The target is a putative restriction endonuclease domain-containing protein from Oscillatoriales.

Target sequence: MEAAKPVYLTVEEYFALEKEAEFRHEYFHGEIFAMSGTTIRHNIITQNITFALRQRLRGGSCRVVMENVRLNVETDFHYTYPDVMVTCDERDRGDAGYTINYPVLIVEVLSDSTEAYDRGKKASQYRRISTLQAHVLVSQSECSVELFSRTQTSNWMLTELSTPDSILNLSCLNLEIPLTEIYEAIEFG

Starting minibinder: SEEEEEERRARAVSFLKLAVRMGGNAELMFKIYYKRNPDPASLEALLREAEEKLRELEASPDADTDEGRRAIKALKEFISLTRKELAKLAQ

A model of the two together, with the target as the first chain:
């Protein structure tokens, strides 16, 4: 006998459950997926990235959000919680909501438990978001940052940054972040 | 039939796995299950499977984890809601 079929939630049921849930769940076509907690190391790297972005974007029209803010990947079908996002869209400017709809930049700090998913299916879904211009994957285990940039022909170009003196160039936001800022206070062993 | 009973058991098992994964909201989860499966046999299947899972989890070292404690709380609440509804339907 075949295993029991998965239970599919509507997006409205997911939102209602997620509002009262003790931890975050991503949503994909009716299914939910629990998110693990993060290490202190993950949090420090996320903080470094958030601070570097905030410093450079201060006074402008773009907003930086981190941790526990939901991303609308595909309305009614796919919702996630990226580590850091930047949105420059007026429709995302309010502060009462729980969801960003129009990101320009998504940053994921990779963990062992999520790396394959973050690099694979989730990343391909993010590239379908019409406003997204850059997707950045940051390693915790070595000095390594991967930048996926949208080209003018709507293709994606990978830039690999693997030395401490490398510069993360986010042309969509007209800013640069040295990897030394991203990895401040982080030691590779 | 035997096939219908197995389908009810399978749906109950699948729903309980989801309820444990959510780690809370037993009342809302129960309402979703009941709306989709309003027949008493489906509620009886849910009760049986929830009681079995609770017994297994309480006997397991997993009971002492944060995840296990949340699951136990959710299952107990789910059982209580299901019993209450079955009692109403019996009247």
């Amino acid at each position: 006998m075949e295993a029991a079929k998965p239970v599919y939630l509507t997006v409205e049921e997911y939102f209602a459950l997620e509002k009262e849930a003790e931890f975050r769940h991503e949503y994909f076509h009716g299914e939910i997926f629990a998110m693990s907690g993060t290490t202190i190391r993950h949090n420090i790297i996320t903080q470094n990235i958030t601070f570097a972005l905030r410093q450079r974007l201060r006074g402008g029209s773009c907003r930086v959000v981190m941790e526990n803010v939901r991303l609308n990947v595909e309305t009614d079908f796919h919702y996630t919680y990226p580590d850091v996002m930047v949105t420059c869209d007026e429709r995302d400017r309010g502060d009462a909501g729980y969801t960003i709809n129009y990101p320009v930049l998504i940053v994921e700090v990779l963990s062992d438990s999520t790396e394959a998913y973050d690099r694979g299916k989730k990343a391909s879904q993010y590239r379908r978001i019409s406003t997204l211009q850059a997707h950045v994957l940051v390693s915790q285990s070595e000095c390594s940052v991967e930048l996926f940039s949208r080209t003018q022909t709507s293709n994606w170009m990978l830039t690999e940054l693997s030395t401490p003196d490398s510069i993360l160039n986010l042309s969509c936001l007209n800013l640069e972040i040295p990897l030394t800022e991203i990895y401040e206070a982080i030691e590779f062993g | 039939s035997e096939e219908e009973e197995e389908e009810r058991r399978a749906r109950a098992v699948s729903f309980l796995k989801l309820a444990v994964r959510m780690g809370g909201n037993a009342e809302l989860m129960f309402k979703i299950y009941y709306k989709r499966n309003p027949d008493p046999a489906s509620l009886e299947a849910l009760l049986r499977e929830a009681e079995e899972k609770l017994r297994e989890l309480e006997a397991s070292p997993d009971a002492d984890t944060d995840e296990g404690r949340r699951a136990i709380k959710a299952l107990k609440e789910f059982i209580s809601l299901t019993r209450k509804e079955l009692a109403k339907l019996a009247q």

All structures and outcomes here are computed predictions, untested by experiment.

The starting design is the first template, the running best on which edits are made. Trial 1 changes F to A at position 15, R to E at 21, Y to L at 34 and Q to R at 91. F15 rests on target V7 and R21 makes a backbone hydrogen bond to target H25; the others lack steady contacts. The variant comes out behind in the prediction, with no reliable pose. Losing the aromatic ring may contribute.

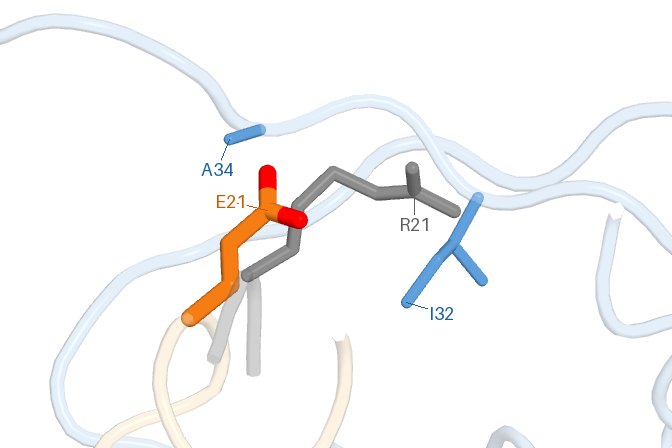
R to E at position 21 near target I32 and A34, with the old side chain gray, the new one orange and target residues blue. The close-ups each come from a single predicted structure, whose polar contacts are dashed; some don't hold up in repeat predictions, and the text doesn't count them.

Trial 2 changes S to G at position 14 and M to I at 22, both in helix 1. S14 hydrogen-bonds to the backbone of target K5, and M22 lies against target L17, H25 and I32. The pair comes out ahead and becomes the template. I22 loses target H25 and G14 only grazes the target, but binder E7, A10 and R11 all gain contacts with target K5. Glycine may let that loop approach more closely.

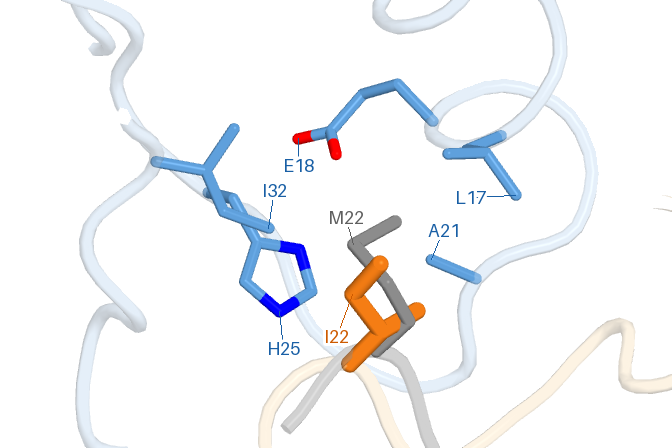
M to I at position 22, beside target L17, H25 and I32.

Trial 3 changes R to E at position 9, K to W at 17 and I to H at 32. R9 forms a salt bridge with target E2, while the other two touch target A4 and E13, respectively. The prediction puts this far behind, without a dependable pose. Charge repulsion at 9 and lost hydrophobic packing at 32 are plausible causes.

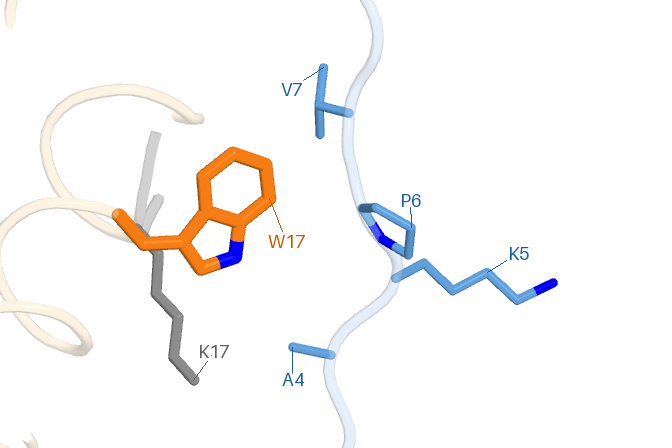
K to W at position 17, overlaid on the earlier pose near target A4 through V7.

Trial 4 changes I to M at position 22, where isoleucine contacts target L17 and I32. It comes out ahead and is kept. The longer, flexible methionine reaches target H25 again, and binder R21 and R70 recover their bonds to target H25 and E22. Only G14 now differs from the start, so glycine earns the credit for the earlier gain.

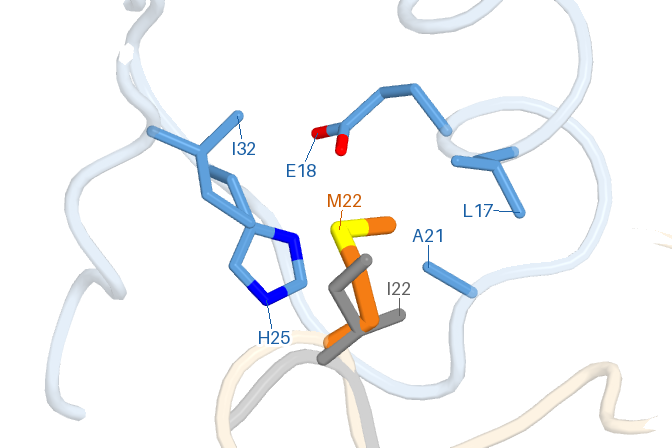
I to M at position 22, beside target L17, H25 and I32.

Trial 5 changes E to H at position 7, N to Y at 25, L to I at 28 and I to M at 32. On the target, the old residues meet K5, E20, A16/L17 and E13/L17, in that order. This design falls far behind in the prediction. Y25 adds contacts, but H7 loses the salt bridge, I28 leaves target A16 and M32 leaves target L17. Those losses probably outweigh the additions.

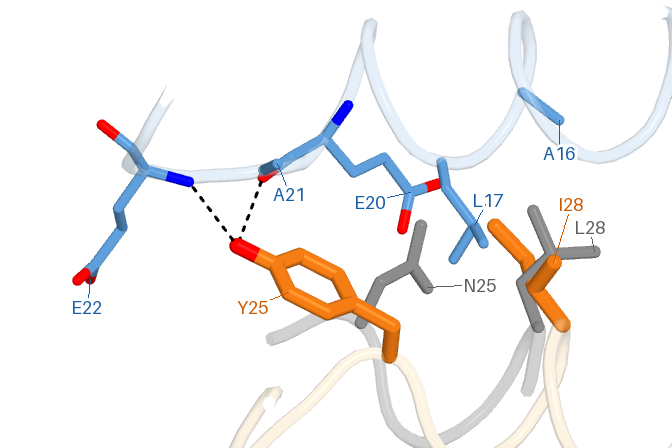
N to Y at position 25 and L to I at 28, near target A16, L17 and E20.

Trial 6 changes R to H at position 9, G to A at 14 and M to V at 22. R9 and G14 only brush the target's N-terminal loop here, whereas M22 covers target L17, H25 and I32. The result lands behind the template. V22 misses target L17, and binder E7 and A10 lose their bonds to target K5. Valine may be too short, and alanine may crowd the loop.

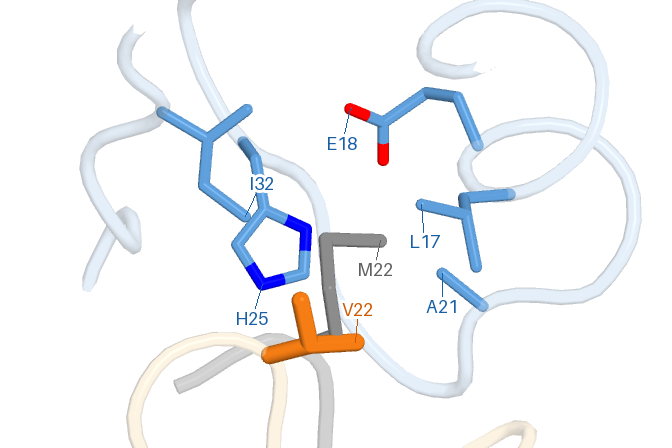
M to V at position 22, beside target L17, H25 and I32.

Trial 7 changes E to R at position 6, F to W at 15, R to Q at 21 and M to H at 29. Their target partners are A3 (faintly), V7, H25/I32 and L17, respectively. The set comes out ahead in the prediction and is carried forward. W15 spans target V7 and L9, H29 retains target L17, and R6 and Q21 make little contact. Binder M22 and N25 gain hydrogen bonds to target E22 and E20. The larger ring may bury more hydrophobic surface, though its effect is not isolated.

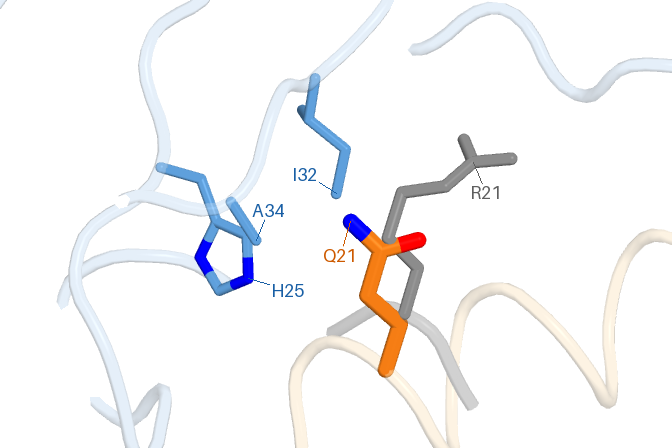
R to Q at position 21, near target H25, I32 and A34.

Trial 8 changes L to H at position 28, where helix 2 sits on target A16 and L17. This edit alone drops the design far behind, and no reliable pose emerges. A polar ring probably suits this nonpolar patch poorly.

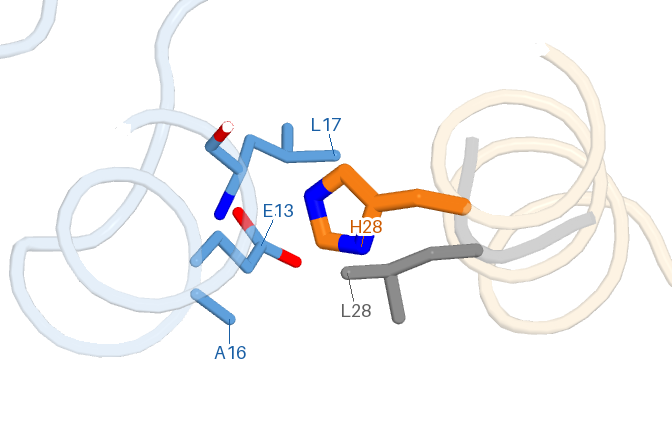
L to H at position 28, overlaid on the earlier pose near target E13, A16 and L17.

Trial 9 changes R to E at position 11, K to L at 53 and A to M at 74. R11 lies near the similarly charged target K5, K53 touches target M1, and A74 has no steady partner. The prediction places the variant ahead, making it the template. E11 forms a salt bridge with target K5, L53 stays on target M1, and M74 remains outside the interface. Turning repulsion into attraction is the likeliest explanation.

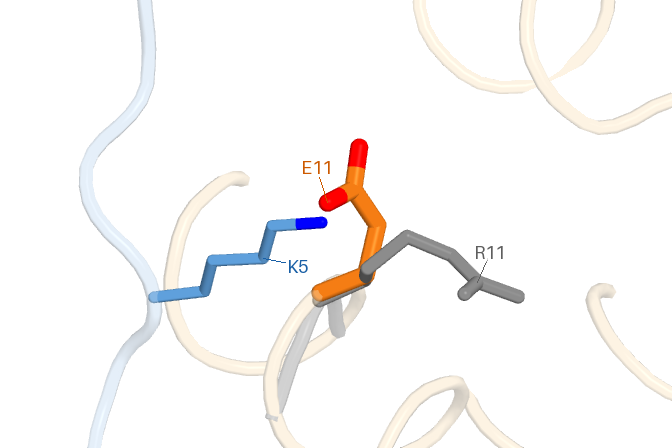
R to E at position 11, beside target K5.

Trial 10 changes V to I at position 13, which contacts target M1, E2 and A4. It comes out level, so the template stays. I13 keeps target E2 and A4, suggesting that its contact with M1 is dispensable.

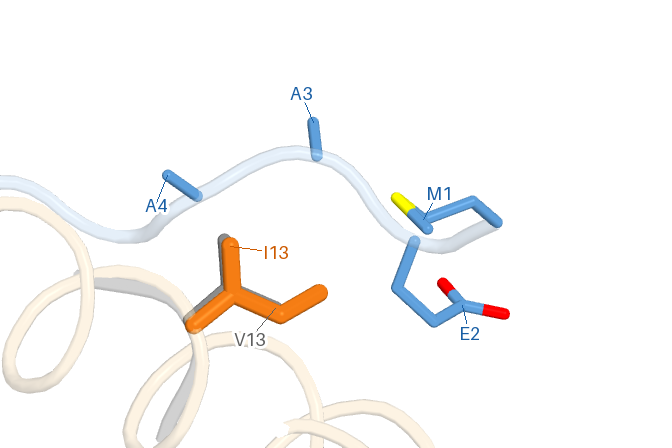
V to I at position 13, near target M1 through A4.

Trial 11 changes G to E at position 14, Q to Y at 21, M to R at 22 and E to F at 56. M22 nestles among target L17, A21, H25 and I32; the others only skim the target. The design comes out far behind in the prediction and cannot be placed reliably. Charge in the methionine's largely hydrophobic site, or bulk at 14, could be responsible.

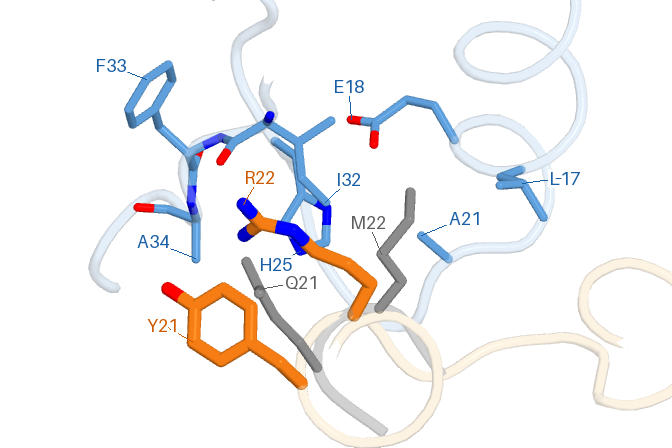
M to R at position 22 and Q to Y at 21, overlaid on the earlier pose near target L17, H25 and I32.

Trial 12 changes W to Y at position 15 and L to F at 28. W15 covers target V7 and L9, and L28 covers target A16 and L17. The pair finishes behind. Y15 reaches only target V7, and F28 shifts to target E20, so both hydrophobic patches appear less well covered.

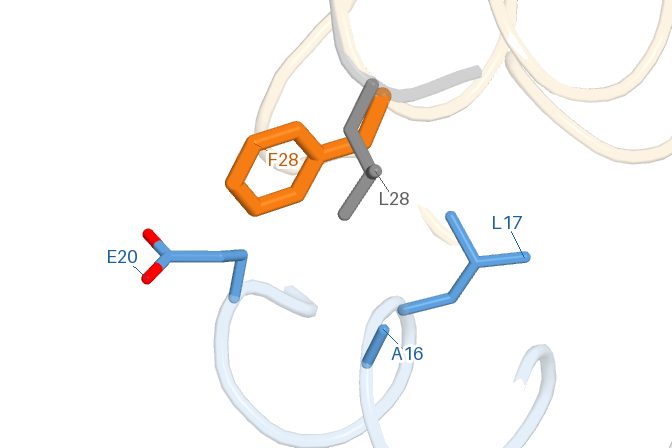
L to F at position 28, near target A16, L17 and E20.

Trial 13 changes V to L at position 13, against target M1, E2 and A4, and G to I at 23, a loop residue grazing target A21 and E22. The prediction is about even, and neither edit is kept. L13 retains only target A4, I23 gains packing and a backbone hydrogen bond with target E22, and N25 loses its bond to target E20. These changes may cancel.

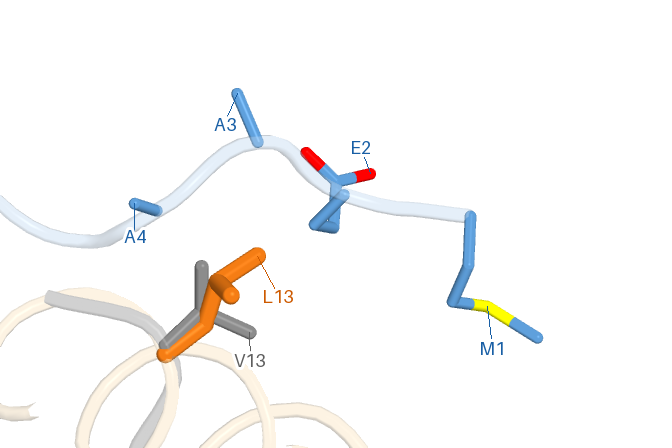
V to L at position 13, near target M1 through A4.

Trial 14 changes E to D at position 11, which pairs with target K5, and V to L at 13, on the target's N-terminus. It ties with the template, which stands. The shorter D11 scarcely reaches target K5, and L13 touches only target A4. Perhaps removing the repulsion at 11 matters more than forming a bridge.

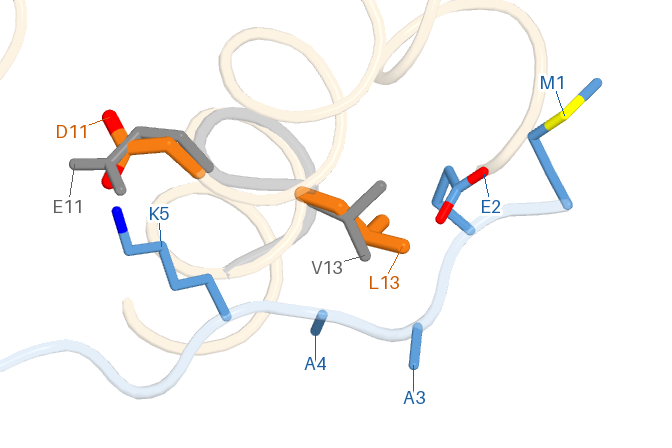
V to L at position 13 and E to D at 11, near target M1 through K5.

Trial 15 changes V to I at position 13, on target M1, E2 and A4, and R to K at 70, on target E22. The design comes out level and is set aside. I13 preserves those contacts and K70 adds a salt bridge to target E22, with no evident predicted benefit.

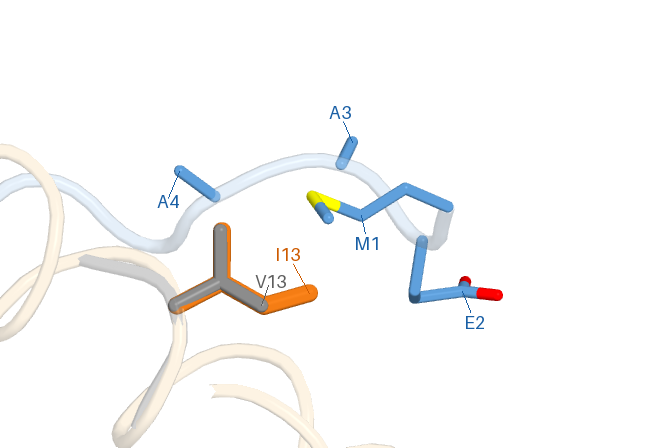
V to I at position 13, beside target M1 through A4.

Trial 16 changes V to A at position 13, trimming the side chain facing target M1, E2 and A4. The prediction hardly moves, and valine stays. A13 loses target E2 while binder E49 picks it up, possibly compensating.

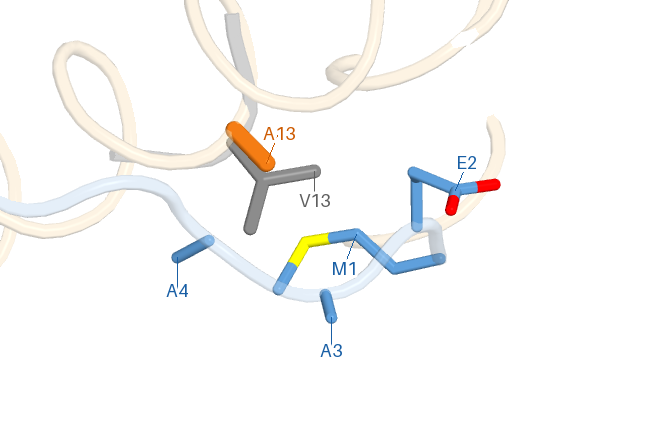
V to A at position 13, near target M1 through A4.

Trial 17 changes A to H at position 10 and L to Y at 28. A10 shares a backbone hydrogen bond with target K5, and L28 rests on target A16 and L17. The variant trails far behind, lacking a credible pose. Either larger residue could obstruct docking, but the result fits the earlier setbacks at 28.

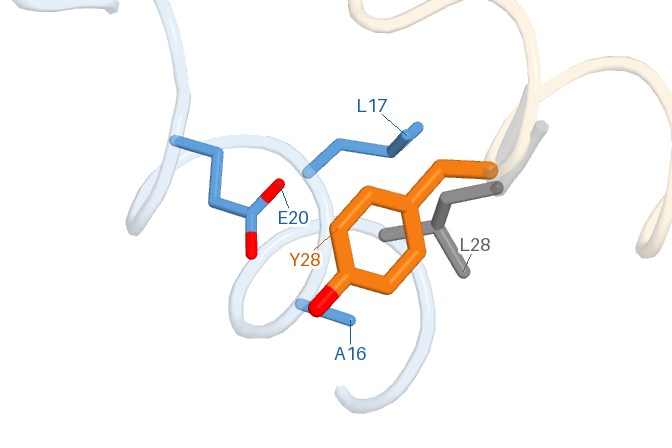
L to Y at position 28, overlaid on the earlier pose near target A16, L17 and E20.

Trial 18 changes V to L at position 13, on target M1, E2 and A4, and N to S at 25, hydrogen-bonded to target E20. It comes out even in the prediction and is not adopted. L13 keeps target M1 and A4, and S25 makes a backbone hydrogen bond to target E20. Binder E7 and R9 lose their salt bridges, which suggests these are secondary.

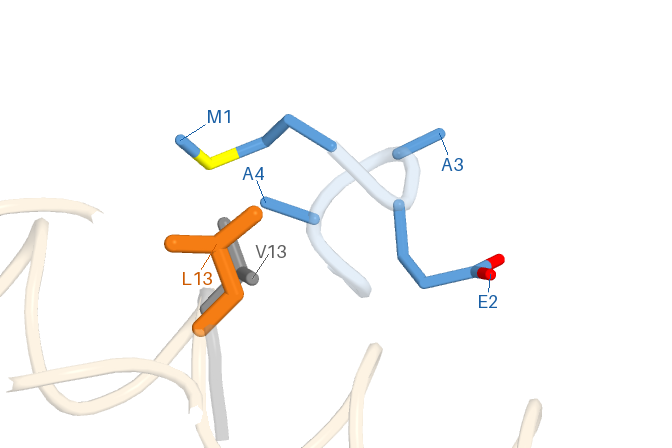
V to L at position 13, beside target M1 through A4.

The best design is the template from trial 9, far ahead of the start in the prediction. It carries the new residues R6, E11, G14, W15, Q21, H29, L53 and M74.

Final sequence: SEEEERERRAEAVGWLKLAVQMGGNAELHFKIYYKRNPDPASLEALLREAEELLRELEASPDADTDEGRRAIKMLKEFISLTRKELAKLAQ

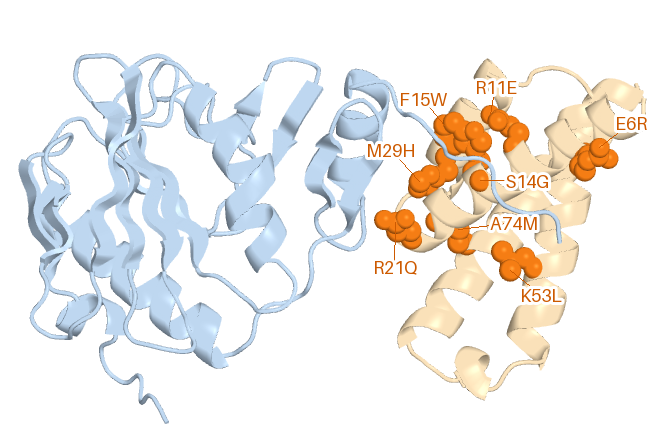
The final complex, with the target pale blue, the binder pale orange and side chains that differ from the start as orange spheres.

The predictions favor a binder with well-fitted hydrophobic side chains: leucine at 28 on target A16 and L17, methionine at 22 among target L17, H25 and I32, and probably tryptophan at 15 across target V7 and L9. Binder L18 and I32 extend this packing and R36 pairs with target E13, though none is tested alone. Beside target K5, the predictions favor glycine at 14 and, less certainly, an acidic residue at 11. Position 13 tolerates alanine, valine, isoleucine or leucine. The choices to avoid are histidine at 28 and isoleucine at 22 and, judging from combined edits, other replacements at 28, short or charged residues at 22, and bulk at 14.